# Fitting an antibody to ribosome-binding factor A

How does one protein grip a surface that is partly charged, partly polar and partly oily? This site on ribosome-binding factor A, from Candidatus Hakubella thermalkaliphila, presents helical side chains, exposed loop backbone and hydrophobic groups close together. A binder must replace the water around the polar groups with suitable partners while covering the nonpolar ones.

The target sequence is: MVRVKSIRVQRLEETIKEELSQLLHQKIKDPRIGFVTITDVELSPDLRRAVIFITIMGDDEEKEKTMAGLKSALGFLRGELDQRLKLKCSPALEFNLDRSIDKGLRIASLLKEIDRE

The starting antibody Fv is: VH: DVQLQESGPSLVKPSQTLSLTCSVTGDSFSGNWWSWIRKFPGNRLEYMGYVDYGGNTYYNPSLKSRISITRDTSKNQYYLDLNSVTTEDTATYYCANRNLFYWGQGTLVTVSA VL: DIVLTQSPATLSVTPGNSVSLSCRASQSVLSLLHWYQQKSHESPRLLIKYGSTRESGIPSRFRGRGRGTRFRLSINSVETEDFGMYFCQQSYSPLATFGGGTKLEIK

Backbone model:
């Protein structure tokens, strides 16, 4: 079954992606949170939840600290997003690591080690 | 109200280490990272790297074997060391905050025999 | 590396006229693109952040637009104090990169 999103849903996902990227760059002050890049946003079918796929620069410890900091900032980020989107009730946010990008970077790194001898 | 000021020698000989200090005065924010950027004589800007509050670093891959960025949080000072310099490292060096919205005045470093 | 290509390299303009500067990114940077002015012997001065948000204290004649890969900086009714270099910069990647600059000079 091929899933097709409406143009309205796609536009809202892109808007959330852009606004949340700005908020992470501009307003996050928690020292646990490192460099975060948003790779995708997926809204639930009922539009009440948004899964935010991210990459985090650094090793596993830095990623864990960043995930903890993002969890503690969820209320702040949702409140800021509400104001920017001018929505009555914005979706609840959940951050998930984008494992496909990490796998690709790891494979490239391993290939470089083999070439170095 | 944050102010950044670069300091260090203006002339360095080839093969030596270029060492600069960034002094931060005013408010110091625990969430900040401190970056080094340089501008070459042809107006090309190059991001060199950063050090975060916890001491973790990121370096431009083009400089990775030669660059070290460190900090002394008790003095609010941040340091750039660039090893094995050549005349092509002649540039104006700036420090800046995490989002690059605050820059120091810059200091010209000439590498000449 | 994300390459930012600015055009034109030089703009010659008579004060009072309007200009538009272009910055194109080699891949989408969302809205994480910023514009700076740099005059001789000065540090860069932030003009526009996040594609279109004017920094506090920047005159309203400076306006930014764009997202993704294509961005523009407009200056309405150029004043003599506006001559100098203009750079775009992206913050999408941990490796910040800058455009090659546009020199705005008096005609």
């Amino acid at each position: 079954m091929v899933r097709v999103k409406s143009i309205r849903v796609q536009r809202l996902e892109e808007t959330i992606k852009e606004e949340l990227s700005q908020l992470l760059h501009q307003k996050i002050k928690d020292p646990r949170i490192g460099f975060v890049t948003i790779t995708d946003v997926e809204l639930s079918p009922d539009l009440r939840r948004a899964v935010i796929f991210i990459t985090i620069m650094g090793d596993d410890e830095e990623k864990e600290k960043t995930m903890a900091g993002l969890k503690s900032a969820l209320g702040f980020l949702r409140g800021e997003l509400d104001q920017r989107l001018k929505l009555k009730c914005s979706p609840a946010l959940e951050f998930n690591l984008d494992r496909s990008i990490d796998k690709g970077l790891r494979i490239a790194s391993l290939l470089k080690e083999i070439d170095r001898e | 109200d944050v102010q950044l000021q670069e300091s260090g020698p203006s002339l360095v000989k080839p093969s030596q280490t270029l060492s600069l200090t960034c002094s931060v005065t005013g408010d110091s924010f625990s969430g900040n990272w401190w970056s080094w950027i340089r501008k070459f004589p042809g107006n090309r800007l190059e991001y060199m790297g950063y050090v975060d509050y916890g001491g973790n670093t990121y370096y431009n891959p083009s400089l990775k074997s030669r660059i070290s960025i460190t900090r002394d949080t008790s003095k609010n000072q941040y340091y750039l060391d660039l090893n094995s310099v050549t005349t092509e490292d002649t540039a104006t060096y700036y420090c800046a905050n995490r989002n690059l919205f605050y820059w120091g005045q810059g200091t010209l470093v000439t590498v000449s025999a | 590396d994300i390459v930012l290509t600015q055009s034109p390299a030089t703009l010659s303009v008579t004060p009072g006229n309007s200009v538009s500067l272009s910055c194109r990114a080699s891949q989408s940077v969302l809205s994480l693109l910023h514009w700076y002015q740099q005059k001789s012997h000065e540090s860069p001065r932030l003009l526009i952040k996040y594609g279109s948000t004017r920094e506090s204290g920047i005159p309203s004649r400076f306006r930014g637009r764009g997202r993704g890969t294509r961005f523009r900086l407009s200056i309405n009714s150029v004043e003599t104090e506006d001559f100098g270099m203009y750079f775009c910069q992206q913050s999408y990647s941990p490796l910040a990169t800058f455009g090659g600059g546009t020199k705005l000079e008096i005609k």

All structures and binding effects described here come from computation, and none has been measured. The prefixes H: and L: mark the antibody's heavy and light chains, and residues without a prefix belong to the target. Numbering runs sequentially along each chain. Each mutant is built from, and compared with, the baseline, meaning the best design so far.

## The heavy-chain loops and the light-chain edge

The first mutation is H:N56→E in CDR-H2, where the asparagine hydrogen-bonds to E62 on a target helix. The mutant scores below the baseline and is dropped. The new glutamate lies close to E62, so repulsion between like charges has probably replaced a useful bond.

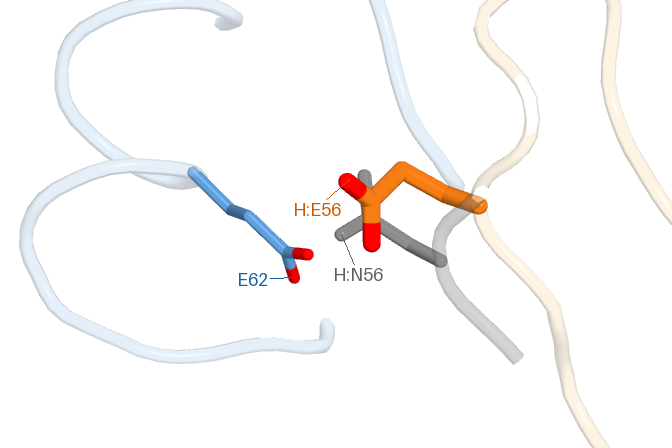
H:N56→E beside E62, with the old side chain in gray, the new one in orange and target residues in blue. Each close-up shows one of several predicted models, with close polar atoms joined by dashes; the text follows the consensus of the predictions, so the two can differ.

The next mutant combines H:W33→L and H:R98→V. The CDR-H1 tryptophan rests on G34 and F35 in a target loop, while the CDR-H3 arginine only grazes I28, I33 and G34. The pair scores far below the baseline, and no reliable binding arrangement emerges. Leucine may be too small to cover what the flat indole ring covers, though the arginine's loss could also matter.

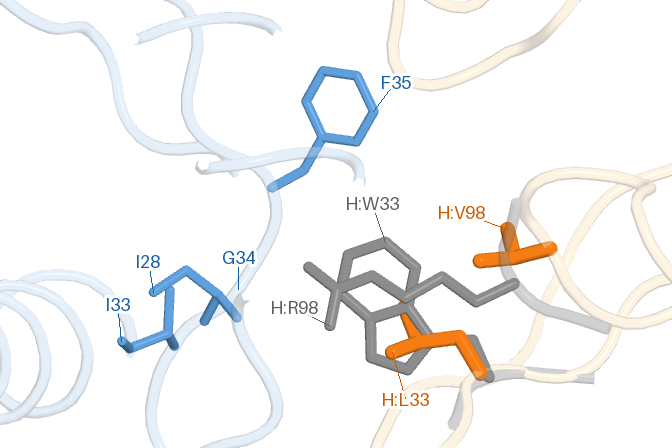
H:W33→L and H:R98→V, overlaid on the baseline pose near I28, I33, G34 and F35.

H:N56→P, L:S31→H, L:L32→Q and L:Y92→T come together. The original residues, respectively, hydrogen-bond to E62, hydrogen-bond to Q22, lie against S21 and Q22, and touch T37. This mutant also falls far below the baseline, with its placement on the target uncertain. So many contacts are disturbed that no single mutation can be blamed.

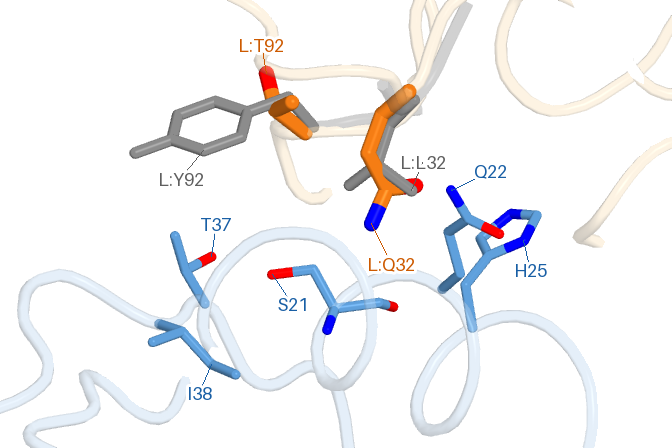
L:L32→Q and L:Y92→T, overlaid on the baseline pose near S21, Q22, H25, T37 and I38.

Next, H:G31→H alters a CDR-H1 glycine that skims K29, and H:N56→R replaces the hydrogen-bond partner of E62. The mutant scores above the baseline, and both mutations are carried forward. The histidine still only skims K29, but the arginine lies against E62 and hydrogen-bonds to the backbone of P31. Its reach and positive charge plausibly suit this acidic spot, although its effect cannot be separated from the histidine's.

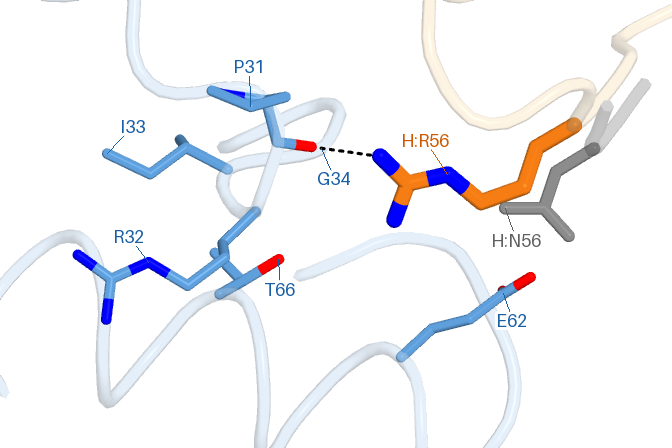
H:N56→R among P31, R32, I33, G34, E62 and T66.

H:D52→R changes a CDR-H2 aspartate with no consistent target contact, and is paired with L:Y92→R, at the CDR-L3 tyrosine touching T37. Scoring above the baseline, this mutant takes its place. H:R52 forms a salt bridge with E62 and bonds to the P31 backbone, while H:R56 gives up that backbone bond and pairs with E61 and E62. L:R92 hydrogen-bonds to the backbone of I38, despite the nearby positive charge of K17. Both new arginines find partners, so either may contribute.

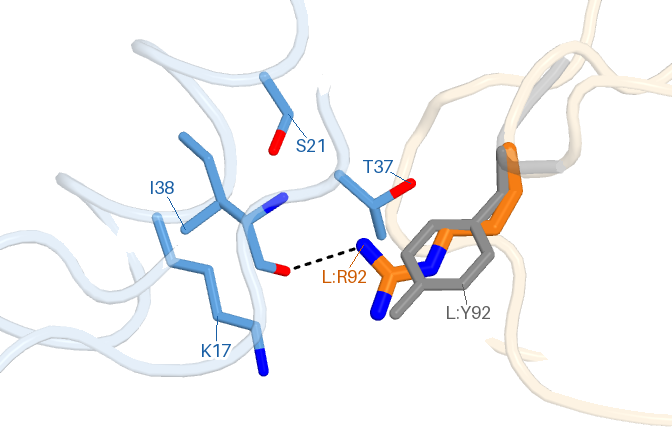
L:Y92→R near K17, S21, T37 and I38.

H:W33→I and H:R56→N follow. The tryptophan covers G34 and F35, and the arginine now has salt bridges to D59, E61 and E62. The result scores far below the baseline. Neither replacement keeps a stable contact with the target, and this comparison alone cannot say which loss costs more.

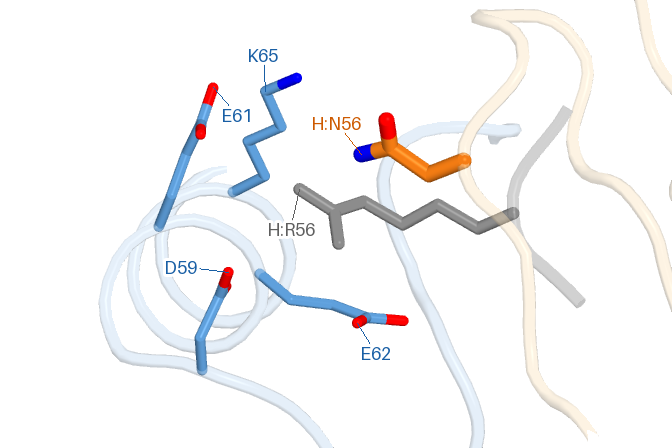
H:R56→N near D59, E61, E62 and K65.

Another mutant changes a tyrosine on each chain, with H:Y58→V and L:Y50→W. The first, in CDR-H2, rests on M57. The second, in CDR-L2, lies across Q22, H25 and Q26 and hydrogen-bonds to H25. The mutant scores far below the baseline and has no dependable modelled position. Valine may not reach the methionine, and tryptophan is bulkier than tyrosine and lacks its hydroxyl, so either could be at fault.

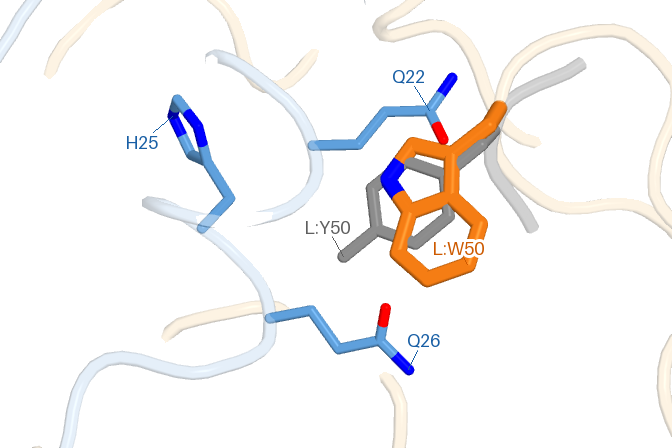
L:Y50→W beside Q22, H25 and Q26.

H:R56→N is now made alone, removing the salt bridges to D59, E61 and E62. It scores above the baseline and is kept. The restored asparagine touches and hydrogen-bonds to E62. The contacts do not readily explain the gain, but with H:R52 already pairing with E62, a second arginine may be redundant or crowded. This result also points to H:W33→I as the likely source of the earlier double mutant's large drop.

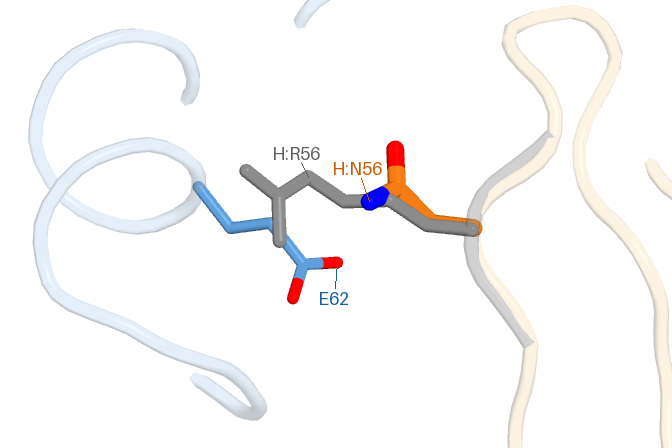
H:R56→N beside E62, with the previous binder overlaid on the new pose.

## The CDR3 loops and their neighbors

L:R92→K and L:S93→K alter adjacent CDR-L3 residues. The arginine bonds to the I38 backbone, and the serine brushes F35. The mutant scores below the baseline. L:K92 touches T37 but loses the backbone bond, while L:K93 merely brushes F35. Arginine's hydrogen-bonding geometry may matter more here than its charge, though adding another cation on this side, near K17, could also hurt.

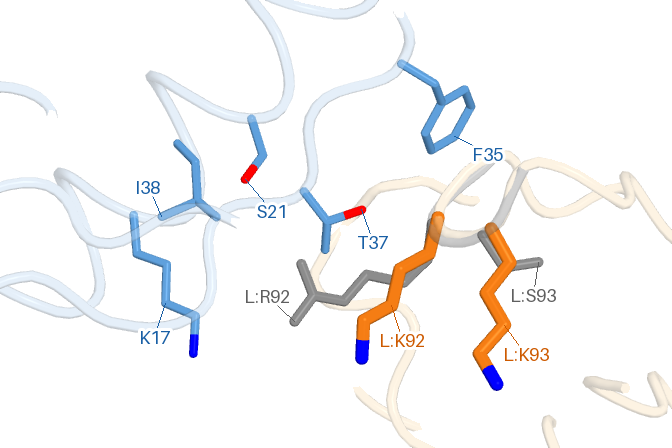
L:R92→K and L:S93→K near K17, S21, F35, T37 and I38.

H:N56→D replaces the amide that bonds to E62, and H:R98→Y replaces an arginine that, in this baseline, bonds to the backbone of L24 and H25. Together they score far below the baseline. The antibody sits differently, with the tyrosine against H25 and F35 and the aspartate holding no lasting contact. An acid again seems ill suited to the neighborhood of E62, and tyrosine may be unable to reproduce the arginine's backbone bonds.

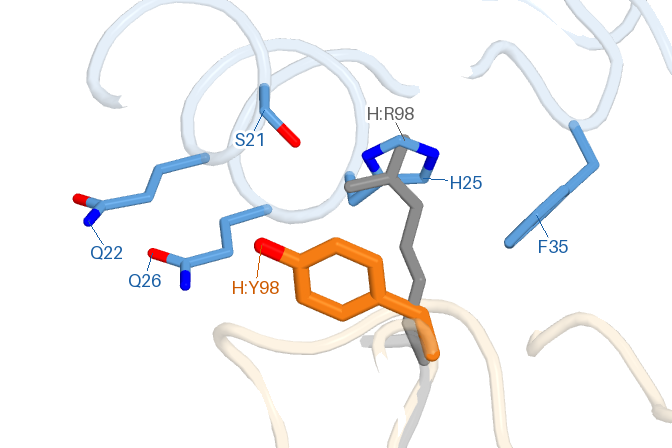
H:R98→Y near S21, Q22, H25, Q26 and F35, with the baseline binder overlaid on the new pose.

The next set is H:R52→K, H:R98→H, L:S31→Y and L:Y50→K. H:R52 engages E62 and the backbone of P31 and R32, and H:R98 the backbone of L24 and H25. L:S31 bonds to Q22, while L:Y50 covers Q22, H25 and Q26, bonding to H25 and the Q26 backbone. The mutant lands far below the baseline, without a trustworthy pose. Polar contacts on both chains are disrupted at once, leaving the individual costs unknown.

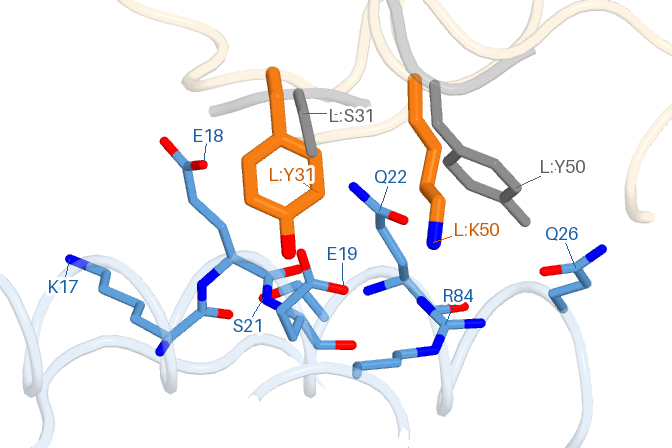
L:Y50→K and L:S31→Y, overlaid on the baseline pose near K17, E18, E19, S21, Q22, Q26 and R84.

H:G55→D, H:Y58→F, H:N99→R and H:F101→M are then combined. The glycine has no regular target contact, the tyrosine rests on M57, and the two CDR-H3 residues touch H25. This mutant scores above the baseline, and all four mutations are retained.

H:R99 lies along H25 and Q26 and hydrogen-bonds to their backbone. H:F58 still meets M57, suggesting that the ring suffices without a hydroxyl, while H:D55 and H:M101 make no persistent contact. Elsewhere, H:H31 and H:Y53 settle against P31, and L:L30 against E18, but the bonds from H:R98 to L24 and from L:S91 to H25 disappear. The new arginine is an attractive explanation, since backbone carbonyls near a helix end are good acceptors, but it is not tested alone.

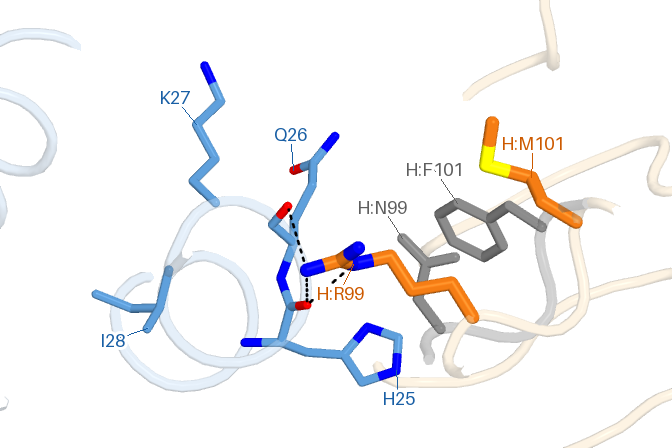
H:N99→R and H:F101→M near H25, Q26, K27 and I28.

## Around P31, M57 and H25

H:R52→N and H:Y53→P change the arginine linking E62 to the P31 backbone and the tyrosine resting on P31. They score far below the baseline. The proline still touches P31, but the asparagine scarcely reaches E62, and H:H31 loses its contact with P31. A short, neutral side chain probably cannot span the arginine's two partners, and proline may also distort CDR-H2.

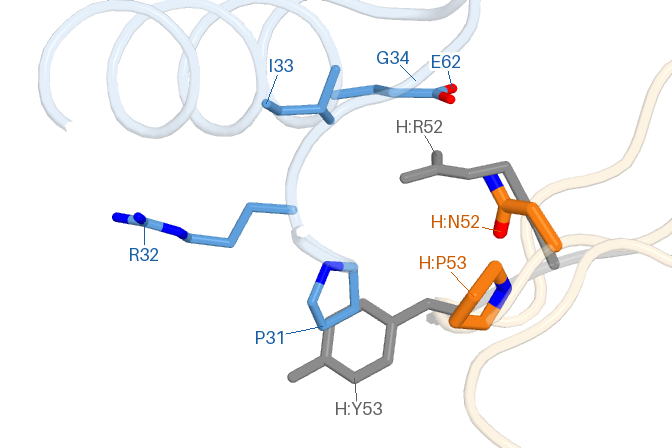
H:R52→N and H:Y53→P near P31, R32, I33, G34 and E62.

H:H31→I replaces the histidine against P31, while L:P94→R replaces the CDR-L3 proline against F35 and M57. This pair scores far below the baseline. The isoleucine loses steady contact. The arginine still touches F35 and M57, but H:F58 no longer meets M57, and a regained bond from L:S91 to H25 does not compensate. A long, charged side chain may fit this oily patch poorly, although the histidine's loss could share the blame.

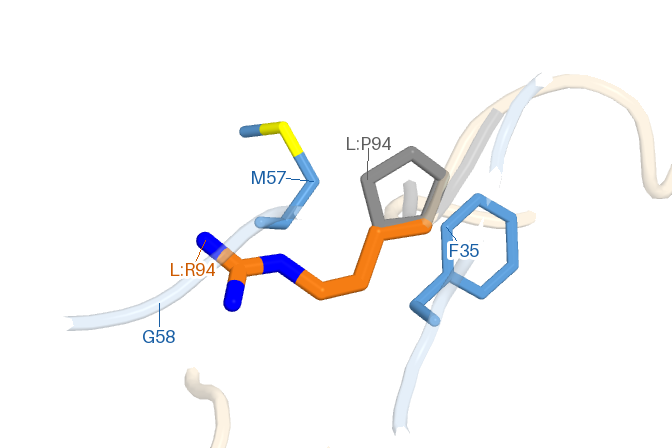
L:P94→R beside F35, M57 and G58.

Another combination is H:R52→Y, H:Y53→G, L:S91→D and L:R92→H. The original residues engage, in order, E62 and the P31 backbone, P31, H25, and the I38 backbone. The mutant scores far below the baseline, although new contacts form. H:Y52 touches M57 and bonds to E62, L:D91 bonds to H25, and L:H92 makes a backbone hydrogen bond with T37. Meanwhile, the E62 salt bridge and the bonds to P31 and I38 are gone, the glycine hardly touches P31, and H:R99 releases Q26. The new contacts appear to be worth less than those they displace.

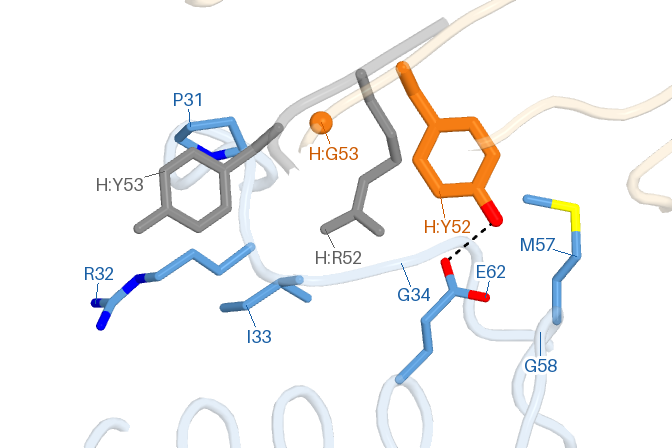
H:R52→Y and H:Y53→G near P31, R32, I33, G34, M57, G58 and E62.

H:H31→R, at the histidine touching P31, is paired with H:R52→N, at the arginine bridging E62 and the P31 backbone. The score is far below the baseline's. The new residues only graze P31 and E62, respectively, though L:S91 again bonds to H25. An arginine at H:31 does not take over the job of H:R52, which suggests that the placement of the charge matters.

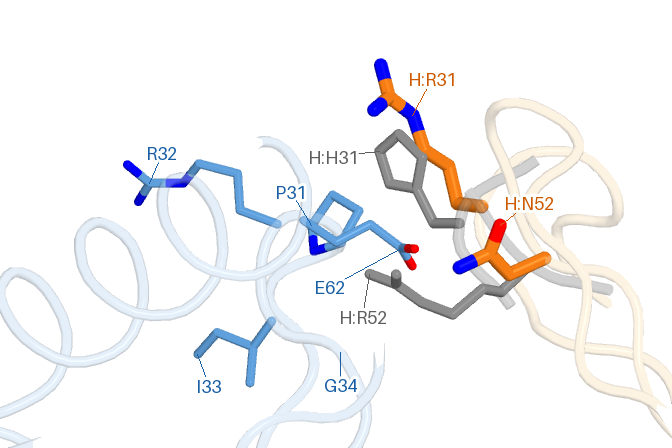
H:R52→N and H:H31→R near P31, R32, I33, G34 and E62.

H:R99→L removes the arginine bonded to the backbone of H25 and Q26, and L:H34→Q changes a CDR-L1 histidine in faint contact with H25. The mutant scores far below the baseline, and the model cannot place it with confidence. Leucine's side chain cannot donate hydrogen bonds, which offers a likely cause, though L:H34 may have a supporting role within the antibody.

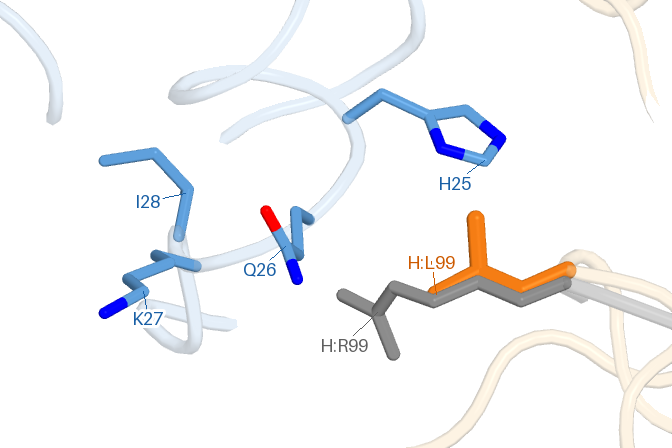
H:R99→L, overlaid on the baseline pose near H25, Q26, K27 and I28.

## The assembled interface

The best design is the baseline established by the mutant containing H:N99→R. It scores far above the starting antibody, and its interface is predicted with confidence. It carries H:G31→H, H:D52→R, H:G55→D, H:Y58→F, H:N99→R, H:F101→M and L:Y92→R, with H:56 back to asparagine.

Its sequence is: VH: DVQLQESGPSLVKPSQTLSLTCSVTGDSFSHNWWSWIRKFPGNRLEYMGYVRYGDNTFYNPSLKSRISITRDTSKNQYYLDLNSVTTEDTATYYCANRRLMYWGQGTLVTVSA VL: DIVLTQSPATLSVTPGNSVSLSCRASQSVLSLLHWYQQKSHESPRLLIKYGSTRESGIPSRFRGRGRGTRFRLSINSVETEDFGMYFCQQSRSPLATFGGGTKLEIK

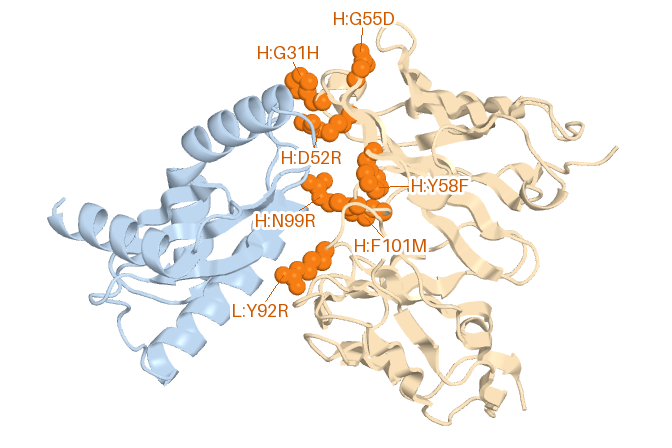
The final complex, with the target in pale blue, the binder in pale orange and side chains that differ from the start as orange spheres.

## What the site asks of a binder

The predictions favor arginines placed where they can reach target backbone: H:R52 between P31 and E62, H:R99 at H25 and Q26, and L:R92 at I38. Once H:R52 is present, they prefer a neutral asparagine at H:56 to another arginine.

They also favor rings on the target's loops, with H:W33 over G34 and F35, H:F58 on M57, L:P94 against F35 and M57, and H:H31 and H:Y53 at P31. Along the helix, the modelled interface uses L:Y50 across Q22, H25 and Q26, the small polar L:S31 at Q22, and the nonpolar L:L32 beside it. L:L30 and the framework salt bridge from L:R67 to E18 persist but are never tested by mutation.

The clearest things to avoid are an acid at H:56 facing E62 and a smaller aliphatic residue in place of H:W33. Every mutant that replaces H:R52, H:R98, H:R99, L:R92, L:Y50 or L:P94 also has weaker predicted binding, although each carries other mutations, so the case for keeping any one of them is less certain.